# Tuning a nanobody against the sulfur carrier protein ThiS

The target, ThiS from Verrucomicrobiota: MSIQLNGKPHPLTAPITLSALLESLGLGGKPVVAELNGQPVLPRNFPSSQIQPGDSLEIITLAAGG

The starting nanobody, numbered sequentially along its chain: EVQLQASGGGLVQAGGSLRLSCAASRSSYRILYWGWYRQAPGKQRELVASIIGPDYIEYPDSVKGRFAISRDNAENTVYLQMNSLKPEDTAVYYCNTVLGRAREFWGQGTQVTVSS

Predicted complex (target, then binder):
């Protein structure tokens, strides 16, 4: 089971929050723009936004945080 | 393909104001992010204002209270109102944007020079 992360399969077998996913990618605390299933997710909502198997997630690290 | 056109730079005395604008060409994708950055000679590019979605706005402490970002979705345009300008604000100012599907684009930059 997986999600689509920036257009590539990424393993995910159970739901996690977007903030937890970002931490697992080494992006915790970094400025990012996120779009979940075609909808923007604001940084204040990262801890409460659930990512589930089958989701499509787009993440871009902003230059200032890079 | 999106092209960004930044304008509004120029020479201004310290304490003065300038308003920068950055217009995006046509796009079939919705704009998720606008950012204003600046780079002075010999320094790294730094963020001076950003807006994510309709109202998530951030500024670094160096410009907070003096600079204000805003957007006009109907015109695909972002603005930077710069007040109480200081000589240390002298730089080339760049806009960037992020569209859906993580596409990031940058403008050419506009020179801002603040004289003492």
């Amino acid at each position: 089971m997986s999600i689509q992360l920036n257009g590539k399969p990424h393993p995910l077998t159970a739901p996690i929050t977007l903030s937890a996913l970002l931490e697992s990618l080494g992006l915790g605390g970094k400025p990012v723009v996120a779009e979940l299933n075609g909808q923007p997710v604001l940084p204040r909502n990262f801890p409460s936004s659930q990512i589930q198997p089958g989701d499509s997630l787009e993440i871009i690290t902003l230059a200032a945080g890079g | 393909e999106v092209q960004l056109q930044a304008s509004g730079g120029g020479l201004v005395q310290a304490g003065g104001s300038l308003r920068l604008s950055c217009a995006a060409s046509r796009s079939s994708y919705r704009i998720l992010y606008w950012g204003w950055y600046r780079q002075a000679p010999g320094k790294q590019r730094e963020l001076v204002a950003s807006i994510i979605g309709p109202d998530y706005i951030e500024y670094p402490d160096s410009v907070k209270g003096r600079f204000a970002i805003s957007r006009d979705n109907a015109e695909n345009t972002v603005y930077l109102q710069m007040n109480s300008l200081k000589p240390e604000d002298t730089a080339v100012y760049y806009c960037n944007t992020v569209l859906g599907r993580a596409r990031e684009f940058w403008g050419q930059g506009t020179q801002v020079t603040v004289s003492s």

Every structure and outcome here comes from prediction rather than measurement.

## 1. A102L and E104I

Problem: In the nanobody's CDR3, A102 rests on target I60, which E104 only grazes. After A102→L/E104→I, how well does it bind?

Solution: Probably better than before, and this variant becomes the baseline. L102 reaches target V33, E35, E58, I59 and I60, while I104 packs against I60. Framework Y37 gains a hydrogen bond to the backbone of target L62. Together, the two hydrophobic side chains likely cover these target strands better.

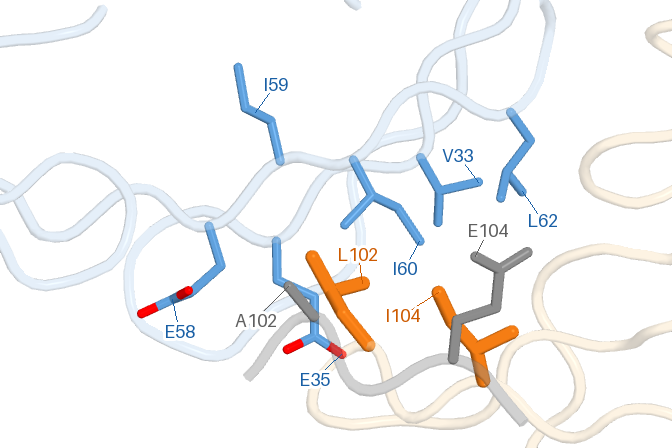
A102→L/E104→I beside target V33, E35 and E58 to I60, with old side chains gray, new ones orange and target residues blue. The close-ups each come from a single predicted structure, whose polar contacts are dashed; the description keeps to bonds found in a majority of the models.

## 2. S50I and V98I

Problem: S50 in CDR2 brushes target P31, and V98 in CDR3 contacts target I60 and L62. Should S50→I/V98→I be avoided?

Solution: Yes, predicted binding drops. I50 reaches P31 and L62, and I98 trades L62 for V33. However, nanobody R30, L32 and I52 each lose a contact, so the added bulk may displace neighbors that already fit.

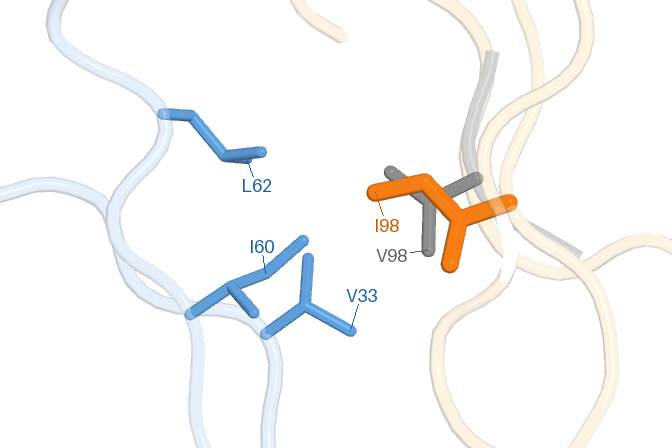
V98→I near target V33, I60 and L62.

## 3. R30I and L102A

Problem: R30 in CDR1 lies against target P40, and L102 spans five target strand residues. Is the effect of R30→I/L102→A on affinity positive, negative or null?

Solution: Negative, by prediction. I30 finds no lasting contact, and A102 keeps only I60. Alanine is probably too short for the patch, though either mutation could contribute.

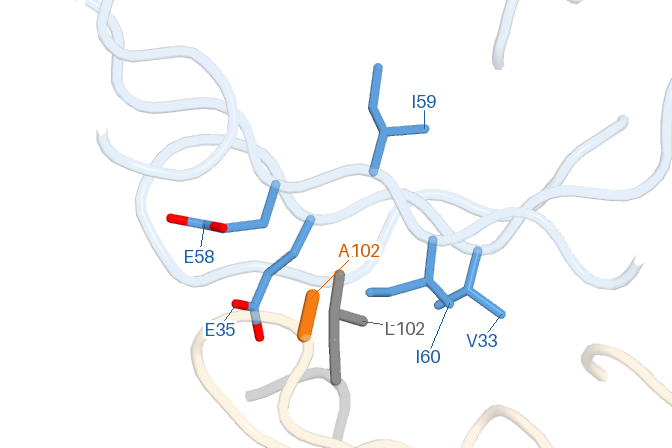
L102→A beside target V33, E35 and E58 to I60.

## 4. Y56R and L102G

Problem: Y56 in CDR2 touches target P43, and L102 covers the strands. Does Y56→R/L102→G hold the target more firmly than the baseline does?

Solution: No, it is predicted to hold far less firmly, and no reliable bound structure emerges. Glycine removes the packing side chain and may loosen CDR3. Arginine could also be repelled by target R44, next to P43.

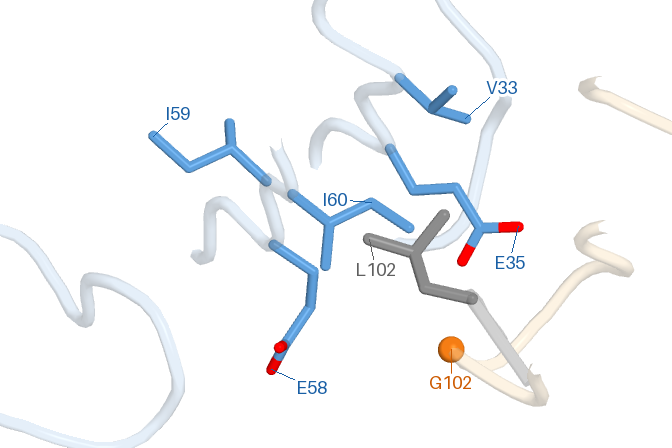
L102→G, overlaid on the baseline pose, with target V33, E35 and I60.

## 5. L32A, I52F and R101Y

Problem: Nanobody L32 contacts target V33 and P40, and I52 contacts P31, V32, V33 and P43. R101 makes a backbone hydrogen bond with target E35. If the budget only covers improvements, does L32→A/I52→F/R101→Y qualify?

Solution: It doesn't. Predicted binding falls sharply, and the model cannot place the nanobody with confidence. Alanine may leave a gap and phenylalanine may crowd its site, but the three effects cannot be separated.

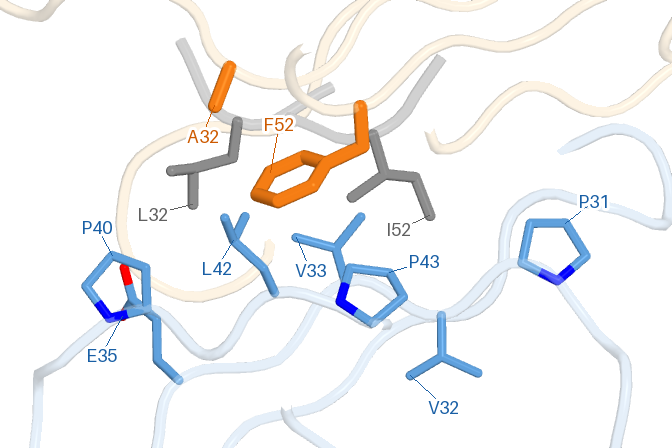
I52→F and L32→A, overlaid on the baseline pose, with target P31, V33, P40 and P43.

## 6. G53E and L102V

Problem: G53 in CDR2 skims target L42, and L102 sits on the strands around I60. How well does the nanobody bind after G53→E/L102→V?

Solution: Probably far less well than before, with no dependable pose. Glutamate puts bulk and charge beside a hydrophobic residue, and valine has less reach than leucine. Either could be responsible.

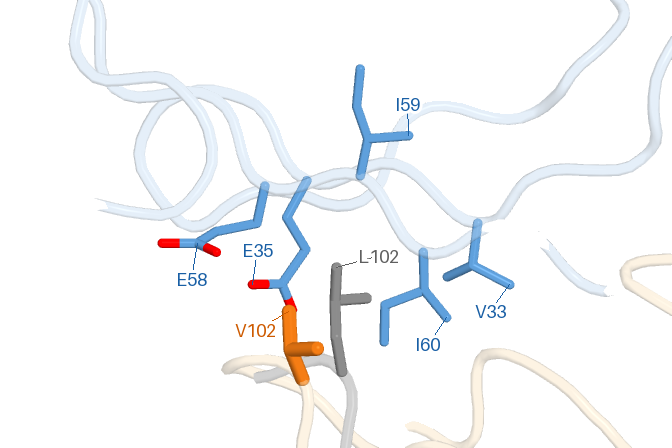
L102→V near target V33, E35 and I60.

## 7. L32K and G53V

Problem: L32 in CDR1 leans on target V33 and P40, while G53 lies just within reach of target L42. Should L32→K/G53→V be avoided?

Solution: Yes, predicted binding drops steeply and the pose becomes uncertain. Lysine brings a charge to a nonpolar contact, and valine may not suit a backbone shape that glycine adopts easily.

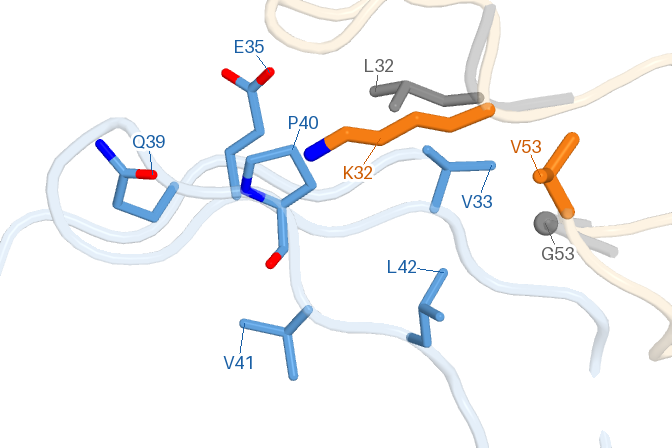
L32→K/G53→V, overlaid on the baseline pose, with target V33, P40 and L42.

## 8. Y56N and E58Y

Problem: In CDR2, Y56 rests on target P43, and the nanobody's E58 has no stable partner. Is the effect of Y56→N/E58→Y positive, negative or null?

Solution: Positive in the prediction, giving a new baseline. N56 keeps the P43 contact, and Y58 now packs against target P31, although R30 and I52 each give up a contact. Aromatic rings often sit well on proline, which may explain the pair's gain.

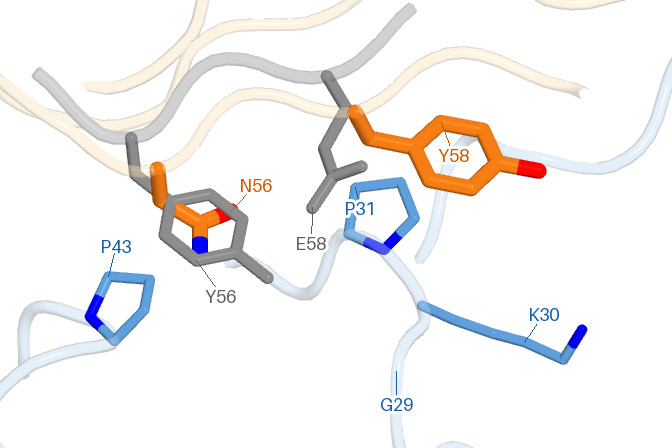
Y56→N/E58→Y with target G29, P31 and P43.

## 9. L102W

Problem: L102 touches target V33, E35 and E58 through I60. Does L102→W leave the target more firmly bound?

Solution: No, far less firmly according to the model, which finds no convincing pose. This lone mutation shows that a bigger hydrophobic group is not enough. The rigid indole probably cannot fit where leucine does.

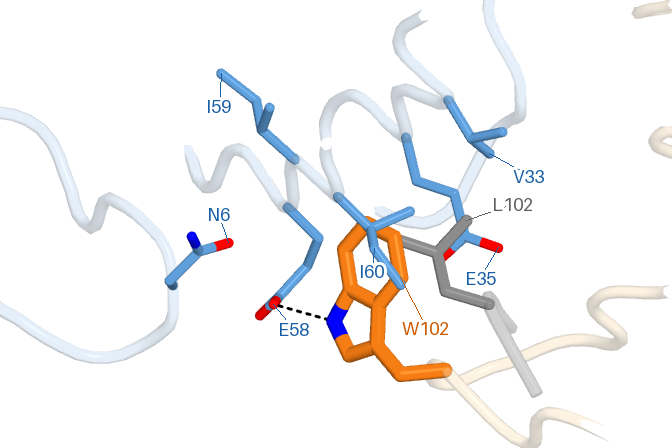
L102→W among target V33, E35, E58 and I60.

## 10. R30L and G53S

Problem: Nanobody R30 now only grazes target P40, as G53 does L42. Does R30→L/G53→S earn a place in an improvements-only budget?

Solution: It doesn't; predicted binding goes down. L30 remains marginal, S53 has no lasting contact, and neighboring I52 loses target P31 and V32. Replacing the glycine may shift CDR2, though R30→L could also matter.

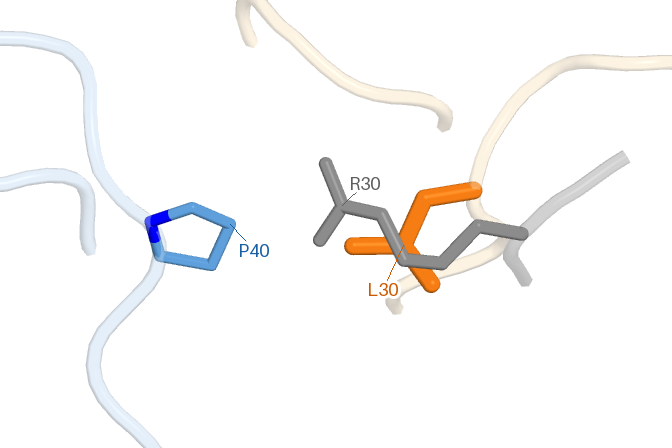
R30→L beside target P40.

## 11. P54D

Problem: P54 in CDR2 makes only glancing contact with target L42. After P54→D, how well does the nanobody bind?

Solution: Probably about as well as before, so the baseline stays. D54 forms no consistent contact, even with positively charged target R44 nearby. The proline seems to contribute little.

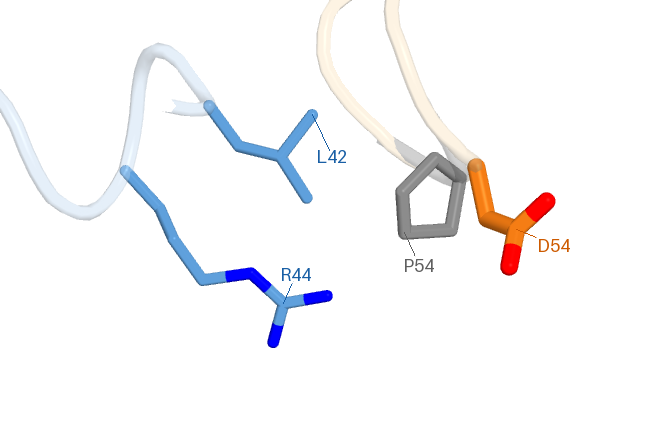
P54→D near target L42 and R44.

## 12. Y29S, P54D and G100R

Problem: Y29 in CDR1 has no regular target contact, P54 skims target L42, and G100 in CDR3 brushes target E35. Should Y29→S/P54→D/G100→R be avoided?

Solution: No, it boosts predicted binding, and all three mutations enter the baseline. R100 forms a salt bridge with E35, hydrogen bonds to the backbone of target G38 and packs against P40. Arginine suits this site, offering both a long stem and a charged tip. With S29 and D54 making no lasting contact, R100 is the likeliest contributor, though it is not tested alone.

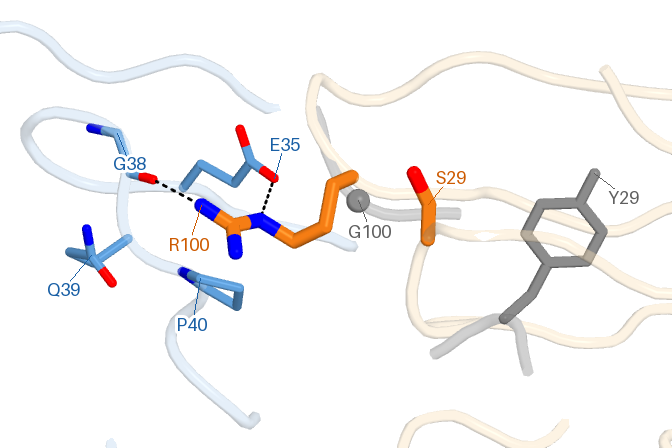
G100→R and Y29→S, with target E35, G38 and P40.

## 13. Y33W and Y58E

Problem: Nanobody Y33 contacts target V33 and L62, and Y58 covers target P31. Is the effect of Y33→W/Y58→E positive, negative or null?

Solution: The predicted effect is negative. W33 keeps both contacts and adds P31, but E58 merely brushes target G29, and I52 loses target V32. The larger ring at 33 may not make up for the one lost at 58.

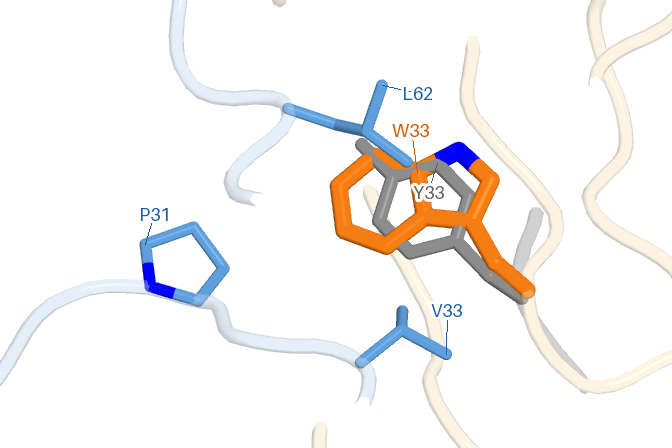
Y33→W with target P31, V33 and L62.

## 14. L99T

Problem: L99 in CDR3 makes no sustained contact with the target. Does L99→T give a firmer hold than the baseline?

Solution: Yes, a firmer one by prediction, and it is carried forward. T99 has no sustained contact either, while V98 gains target L62 and I52 loses target V33. These contacts don't clearly explain the gain; threonine may favor a better CDR3 shape.

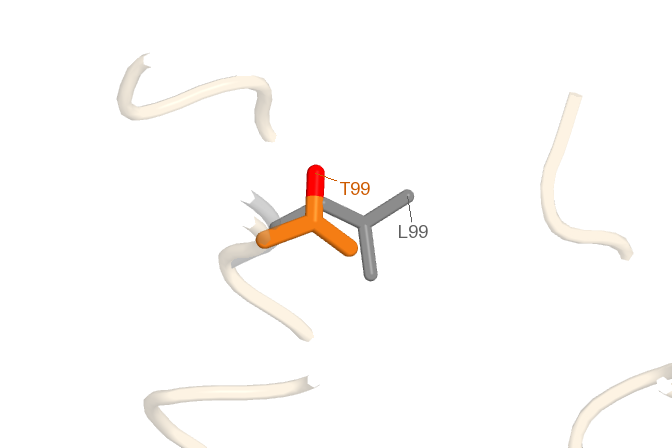
L99→T, with no target residue close enough to draw.

## 15. L32I, N56M and Y58F

Problem: Nanobody L32 touches target V33 and P40, N56 touches P43, and Y58 touches P31. With budget only for improvements, does L32→I/N56→M/Y58→F qualify?

Solution: It doesn't; predicted binding falls a long way. M56 and F58 keep their proline partners, but I32 loses P40 and I52 loses target V32. Isoleucine's different branching may fit poorly, though such modest contact changes don't fully explain the drop.

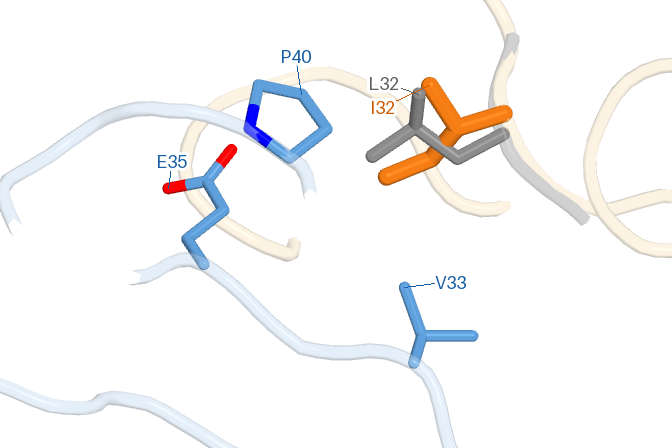
L32→I near target V33, E35 and P40.

## 16. Y58E and R101G

Problem: Nanobody Y58 lies on target P31, and R101 hydrogen bonds to target E35 through the backbone. How well does Y58→E/R101→G bind?

Solution: Probably less well than before. G101 preserves the backbone bond, but E58 gives up P31, and framework L47 loses target A63. Both variants that remove the ring at 58 fare worse, which suggests it matters.

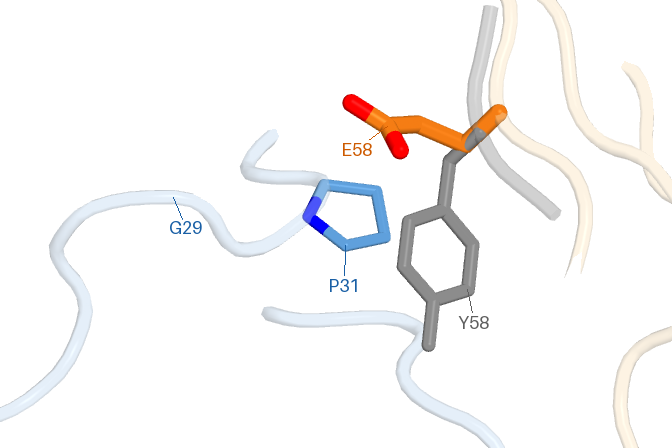
Y58→E beside target G29 and P31.

## 17. R30N, Y58W and L102V

Problem: Nanobody R30 grazes target P40 and L42, Y58 contacts P31, and L102 covers the strand patch. Should R30→N/Y58→W/L102→V be avoided?

Solution: Yes, predicted binding drops greatly. W58 retains P31, but N30 loses touch and V102 keeps only E35 and I60. V98 also shifts from target I60 and L62 to V33. Poorer CDR3 packing is a plausible cause, though not an isolated one.

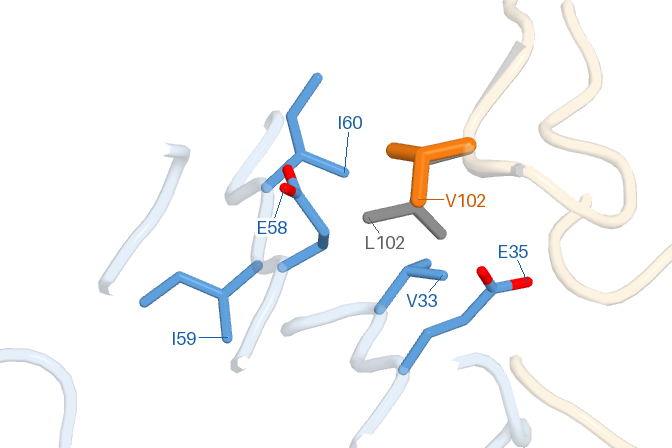
L102→V with target V33, E35 and E58 to I60.

## What ThiS wants from a binder

The best design is variant 14, carrying Y29→S/P54→D/Y56→N/E58→Y/L99→T/G100→R/A102→L/E104→I. It has a confidently modelled interface and is predicted to bind far better than the starting nanobody.

Its sequence: EVQLQASGGGLVQAGGSLRLSCAASRSSSRILYWGWYRQAPGKQRELVASIIGDDNIYYPDSVKGRFAISRDNAENTVYLQMNSLKPEDTAVYYCNTVTRRLRIFWGQGTQVTVSS

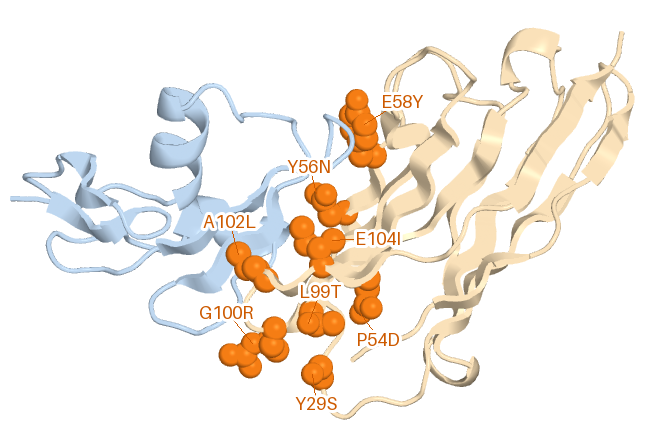
The final complex, with the target pale blue, the nanobody pale orange and mutated side chains as orange spheres.

The predictions favor medium-sized hydrophobic side chains over the target's strands: L102 across V33 and I60, with V98 and I104 also on I60. Nanobody L32 and Y33 cover target V33 too, and I52 bridges target P31, V32 and P43. Tyrosine at 58 suits target P31, and asparagine at 56 is enough to touch P43.

Around that packing, the favored design pairs opposite charges, R100 with target E35 and D55 with target R44. Hydrogen bonds involving the backbone link R101 to target E35 and Y37 to target L62. Away from direct contact, threonine is preferred to leucine at 99, and 54 tolerates aspartate.

The predictions argue most clearly against tryptophan at 102. Every variant that shrinks L102 or replaces R30, L32, G53 or Y58 also fares worse, though always alongside other mutations. Extra bulk is no shortcut either: the variants enlarging positions 33, 50, 52 or 98 are all predicted to bind less well.